# Editing a nanobody against an Acidocella heavy-metal-associated domain

Target, a heavy-metal-associated domain-containing protein from Acidocella sp. (possibly a single domain of it): MTGIQKAEGQWHEFAVPEMHCGGCVRAIEAAVKAVEPDALVVAELEARRVKVKGTLAAGVYQEAIEGAGFDARLV

Starting nanobody (VHH): QVQLVESGGGLVQAGGSLRLSCAASGSTISKYIVGWYRQAPGKQRDFLAVIFTSGSIYYADSVKGRFTISRDNAKNTAYLQMNSLKVEDTAVYYCAATNVSANPEAYWGQGTQVTVSS

Here is the predicted structure of the unmutated complex.
Amino acid sequence: MTGIQKAEGQWHEFAVPEMHCGGCVRAIEAAVKAVEPDALVVAELEARRVKVKGTLAAGVYQEAIEGAGFDARLV
Amino acid sequence: QVQLVESGGGLVQAGGSLRLSCAASGSTISKYIVGWYRQAPGKQRDFLAVIFTSGSIYYADSVKGRFTISRDNAKNTAYLQMNSLKVEDTAVYYCAATNVSANPEAYWGQGTQVTVSS
Repeated sequence: MTGIQKAEGQWHEFAVPEMHCGGCVRAIEAAVKAVEPDALVVAELEARRVKVKGTLAAGVYQEAIEGAGFDARLV
Repeated sequence: QVQLVESGGGLVQAGGSLRLSCAASGSTISKYIVGWYRQAPGKQRDFLAVIFTSGSIYYADSVKGRFTISRDNAKNTAYLQMNSLKVEDTAVYYCAATNVSANPEAYWGQGTQVTVSS
């Protein structure tokens, strides 16, 4: 059945040095989910890292995080 | 909970323009990250454009330069101005409002059909 959703895509990891608090994490997660609702987002606050699993190019997620107000660099 | 209703879809010739509206009720649209998406039959839903709570905007490459997202907080409405329409833009267009929270959720409109004829 071709309509079955699969866990597609690959993990991308971003260094997000300005991610200092839970509110920052919430904004980043919401921004990525707005671009791709089915993406998986893991934010590691102590490490200042955000991991995204999704089907889009890494640059899209980087720009989403930056749109939320945080510098992001692909690692 | 926010409720969204899209409008402004219809039939348009290639090269033409349409403006879609996404009217919000039940909550204030500026509290949400608002995005526009589309889905053609048999295809995955495509991301088109987003306006963040700050007012910052991001566009998918496929529509950059042709589509413009905007938000009118006084009317509690977001818009998608679509110019230079192509047949491949034919789809059902959806808006969605994503809350900023530890567990973000998207609240979707019902969709509006856009059909671009050659």

The site lay mainly on two alanine-rich helical stretches of the target, Arg26 to Val35 and Val60 to Ala68. The binder met it with all three CDRs and with framework residues, including Phe47 and Tyr37. Numbering runs sequentially along each chain, not by an antibody scheme, and all edits were to the binder.

Nothing was measured in a lab: every structure and every outcome was a computed prediction.

## Ser54Asn

Ser54, in CDR2, grazed the target's Gly67. The predicted call on Ser54Asn was worse binding than the starting design. The candidate had no reliable pose, and so faint an original contact did little to explain the loss.

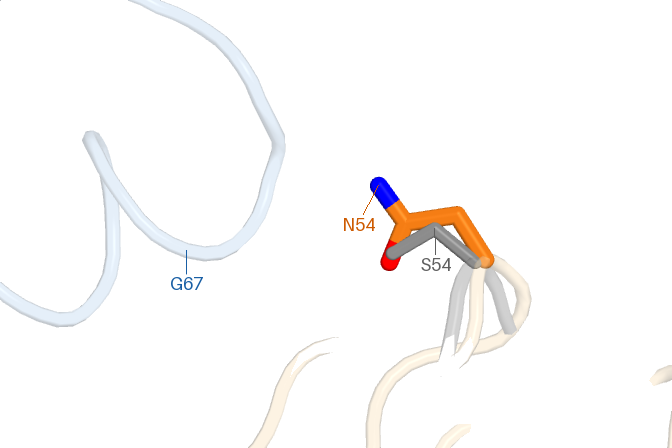
Ser54Asn overlaid on the earlier pose near target Gly67, with the old side chain gray, the new one orange and target residues blue. In every panel, a dashed line is a polar contact in that particular model; the text goes by what most predictions agree on, which may be fewer bonds.

## Ser101Pro

Ser101, in CDR3, brushed the target's Arg26 and Glu29. Predicted affinity after Ser101Pro decreased sharply, and no dependable pose emerged. Proline restricts the backbone and removes its amide hydrogen, which may have disturbed the shape of the loop.

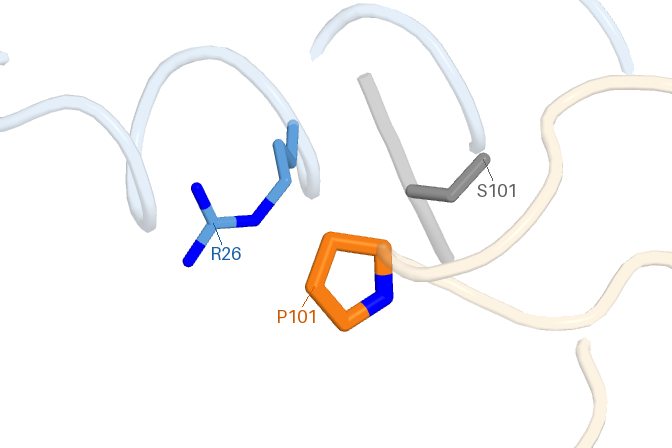
Ser101Pro overlaid on the earlier pose, with target Arg26.

## Ala102Asp

Ala102, in CDR3, rested against the target's Arg26. Ala102Asp appeared highly detrimental to predicted binding, and the complex could not be placed with confidence. Aspartate can pair with arginine, but the target's Glu29 was also nearby. Repulsion, or the cost of stripping water from the new charge, may have dominated.

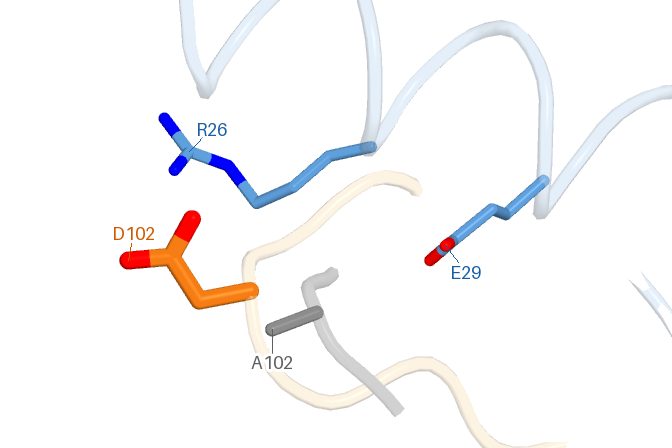
Ala102Asp overlaid on the earlier pose, with target Arg26 and Glu29.

## Tyr58Leu

Tyr58, in CDR2, lay against the target's Val60 and Glu63. With Tyr58Leu on the binder, modelled binding went far up, and this became the best design so far.

Leu58 kept the Glu63 contact and traded Val60 for Ala64, while the binder's Val50 gained contact with target Ala34. A compact, branched side chain probably let the binder sit closer to the helices than the aromatic ring had.

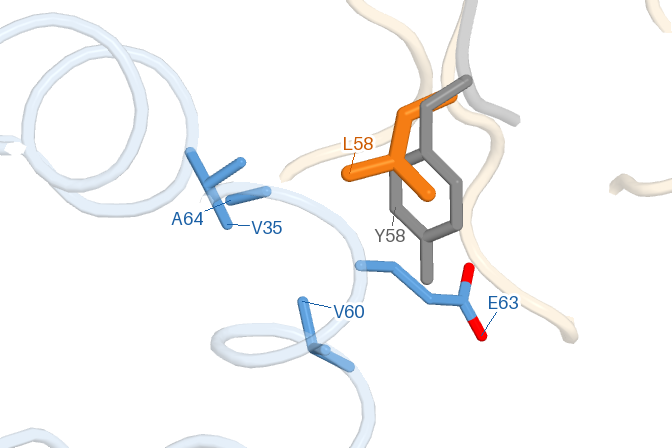
Tyr58Leu with target Val35, Val60, Glu63 and Ala64.

## Pro104Lys

Pro104, in CDR3, sat against the target's Glu29 and Ala30. The predicted call on Pro104Lys was far worse than the best design so far, with no trustworthy pose. Any attraction to Glu29 was probably outweighed by losing a rigid, nonpolar ring, and the target's Lys33 may have repelled the added charge.

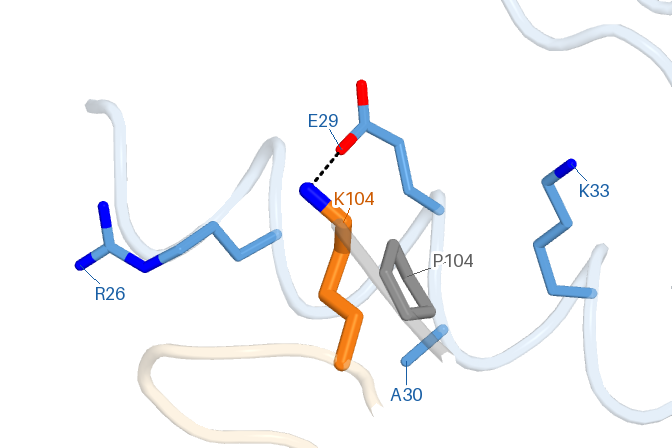
Pro104Lys with target Arg26, Glu29, Ala30 and Lys33.

## Val100Gln

Val100, in CDR3, contacted the target's Ala30. Predicted affinity following Val100Gln increased, and the edit was carried forward alongside Leu58.

Gln100 still lay against Ala30, so the contacts did not explain the gain. A longer, flexible side chain might have kept that packing while turning its polar end toward water.

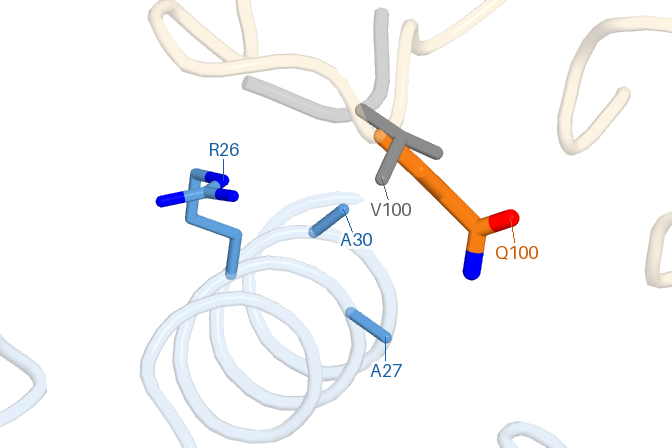
Val100Gln with target Arg26, Ala27 and Ala30.

## Ile33Ala

Ile33, in CDR1, covered the target's Ala30, Ala31 and Ala34. Ile33Ala appeared strongly detrimental to modelled binding, and the pose became uncertain. Alanines project very little from a helix, so the binder probably had to supply the bulk to fill the space over them.

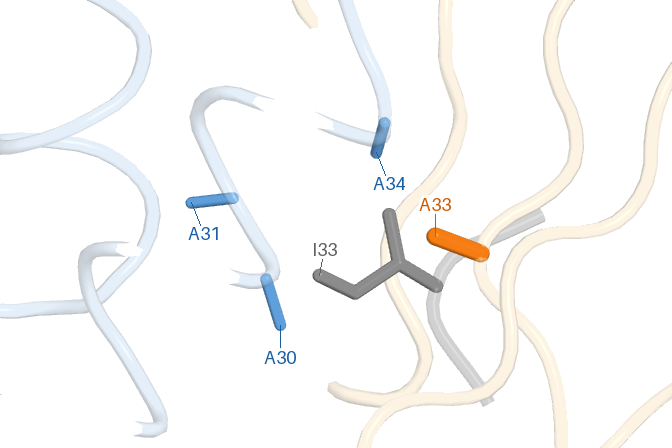
Ile33Ala with target Ala30, Ala31 and Ala34.

## Ala102Tyr

In the best design so far, Ala102 only skimmed the target's Arg26. With Ala102Tyr on the binder, predicted binding stayed about flat, and the edit was not kept.

Tyr102 leaned on Arg26, and the binder's Pro104 picked up contact with target Glu29, without evident benefit. The position apparently had room for a large neutral group, suggesting that aspartate's problem had not been size.

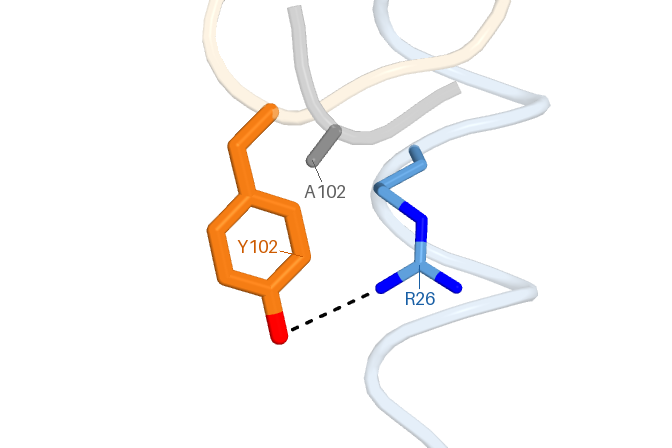
Ala102Tyr with target Arg26.

## Ile33Val

Ile33Val removed one carbon from the side chain spanning the target's Ala30, Ala31 and Ala34. The predicted call was far worse.

Of those three, Val33 reached only Ala34, and a contact gained between binder Pro104 and target Glu29 did not compensate. As with alanine, the side chain seemed too short to cover the patch.

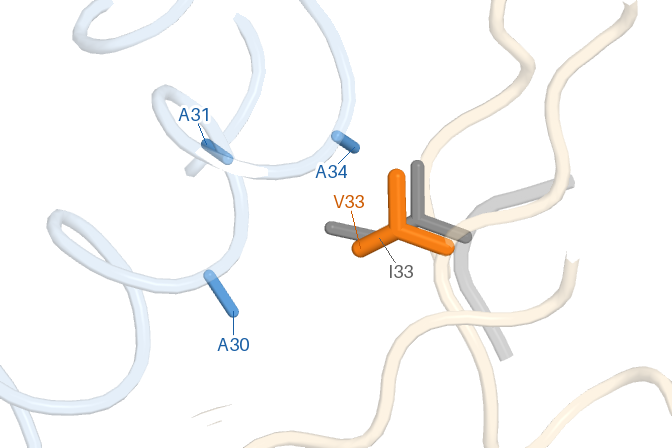
Ile33Val with target Ala30, Ala31 and Ala34.

## Phe52Ser

Phe52, in CDR2, bridged the two helices through the target's Ala31, Ala64 and Gly67. Computed affinity following Phe52Ser decreased steeply.

Ser52 retained only a glancing contact with Gly67. These small target residues formed a shallow surface suited to a broad ring, which serine probably left uncovered.

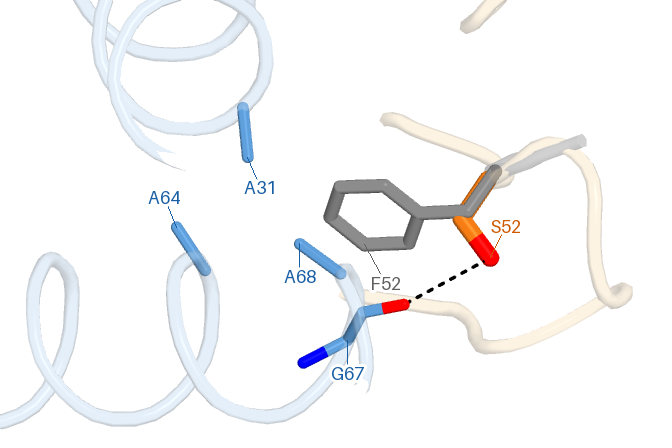
Phe52Ser with target Ala31, Ala64, Gly67 and Ala68.

## Leu58Ala

Leu58 nestled against the target's Glu63 and Ala64. Leu58Ala appeared very detrimental to predicted binding and gave no reliable pose. Leucine's advantage over tyrosine was therefore unlikely to be smallness alone, since the position seemed to need enough nonpolar bulk to reach the helix.

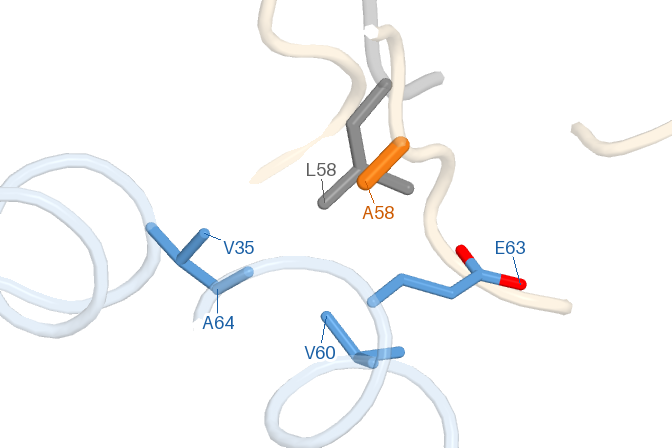
Leu58Ala with target Val35, Val60, Glu63 and Ala64.

## Thr98Val

Thr98, in CDR3, touched the target's Ala30. With Thr98Val on the binder, modelled binding was essentially flat, and threonine stayed.

Val98 contacted both Ala30 and Ala34. The two side chains are nearly the same shape, so the result suggested that neither the hydroxyl nor the added contact mattered much.

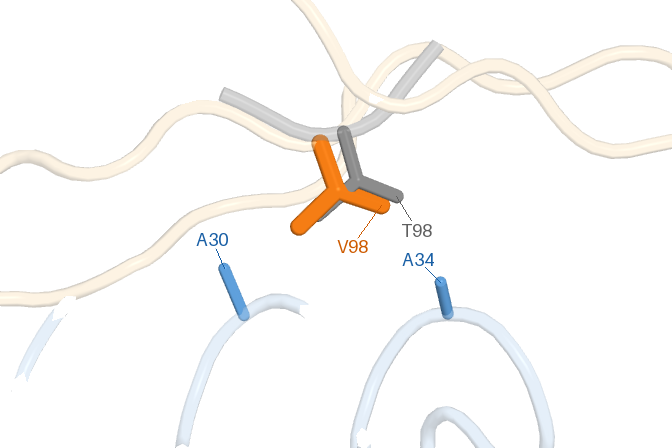
Thr98Val with target Ala30 and Ala34.

## Phe52Glu

Phe52Glu put an acid in place of the ring lying over the target's Ala31, Ala64 and Gly67. The predicted call was far worse, and no convincing pose was found. Like serine, glutamate lacked a broad nonpolar face, and these target residues offered no counterpart for its charge.

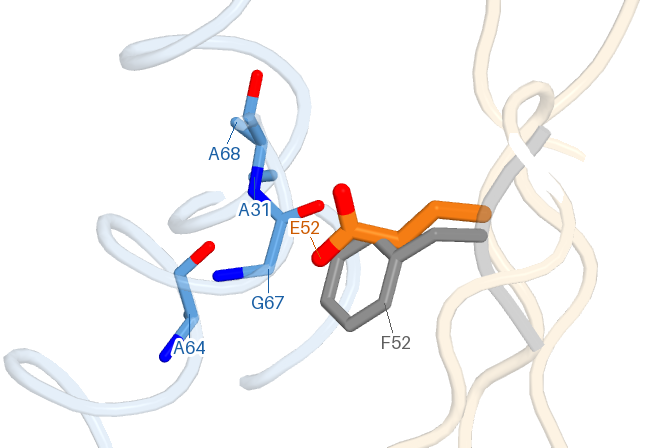
Phe52Glu with target Ala31, Ala64, Gly67 and Ala68.

## Ile33Tyr

Ile33 still lay across the target's Ala30, Ala31 and Ala34. Predicted affinity following Ile33Tyr increased, and Tyr33 joined Leu58 and Gln100 in the best design so far.

Tyr33 kept all three contacts and added a hydrogen bond to the backbone of target Ala27. The binder's Gln100 also gained a backbone hydrogen bond to target Arg26, and binder Pro104 met target Glu29. The ring probably supplied the coverage that alanine and valine lacked, with its hydroxyl adding an anchor.

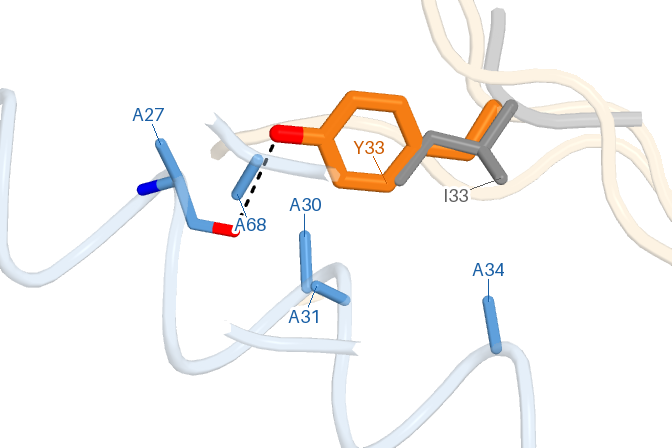
Ile33Tyr with target Ala27, Ala30, Ala31, Ala34 and Ala68.

## Val50Met

Val50, in CDR2, now made only light contact with the target's Ala34 and Val35. Val50Met appeared markedly detrimental to predicted binding.

Met50 pressed against Ala34, and the binder's Phe52, Thr98 and Pro104 gained contacts with target Ala68, Ala34 and Lys33, respectively. However, the backbone hydrogen bond from binder Gln100 to target Arg26 was lost. The longer side chain may have nudged the interface out of its preferred fit.

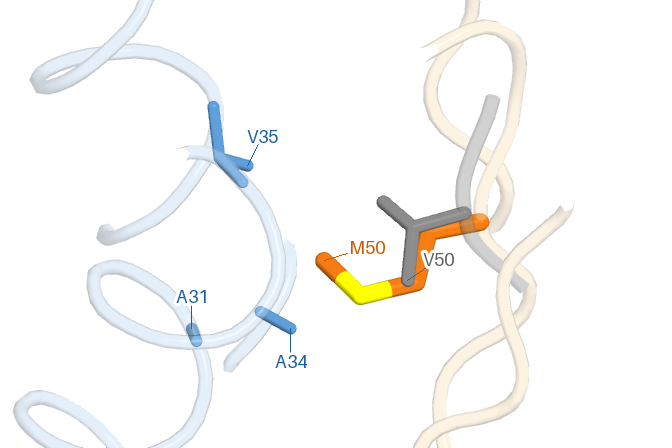
Val50Met with target Ala31, Ala34 and Val35.

## Leu58Phe

Leu58 sat against the target's Glu63 and Ala64. With Leu58Phe on the binder, predicted binding went far down from the best design so far.

The binder adopted a different pose, with Phe58 on target Gly59 and Val60. Both aromatic residues at this position had contacted Val60 rather than Ala64, suggesting that a ring did not fit where leucine sat.

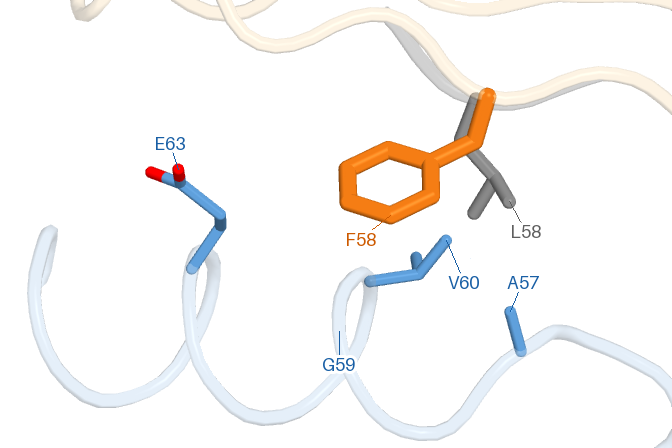
Leu58Phe, with the old binder overlaid on the new pose, beside target Ala57, Gly59, Val60 and Glu63.

## The best design overall

The best design carried Ile33Tyr/Tyr58Leu/Val100Gln. It was predicted to bind far better than the starting nanobody, and its interface was modelled with confidence.

Final sequence: QVQLVESGGGLVQAGGSLRLSCAASGSTISKYYVGWYRQAPGKQRDFLAVIFTSGSILYADSVKGRFTISRDNAKNTAYLQMNSLKVEDTAVYYCAATNQSANPEAYWGQGTQVTVSS

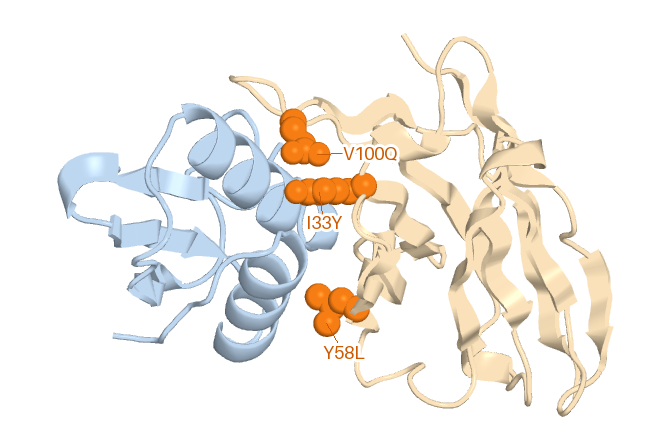
The whole final complex, with the target pale blue, the binder pale orange and the side chains that differ from the start as orange spheres.

## What this target wants from a binder

The predictions favored well-fitted, largely nonpolar coverage of the target's alanine-rich helices, with binder positions 33, 52 and 58 carrying the interface. Position 33 did best with tyrosine, covering target Ala30, Ala31 and Ala34 and hydrogen bonding to the Ala27 backbone. Position 52 favored its phenylalanine ring across both helices. Position 58 favored leucine against target Glu63 and Ala64, over both alanine and the aromatics.

In CDR3, the predictions preferred glutamine to valine at 100 and proline to lysine at 104, while valine at 98 and tyrosine at 102 were tolerated. The binder's framework added support that no edit tested: Tyr37 hydrogen bonded to the target's Ala34 backbone, Phe47 rested on target Val35, and Trp108 on target Pro37.

The predictions disfavored shrinking binder positions 33, 52 or 58, and the charges tried at 52, 102 and 104. They also went against methionine at 50, asparagine at 54 and proline at 101. Extra contacts alone were no guarantee of better predicted binding.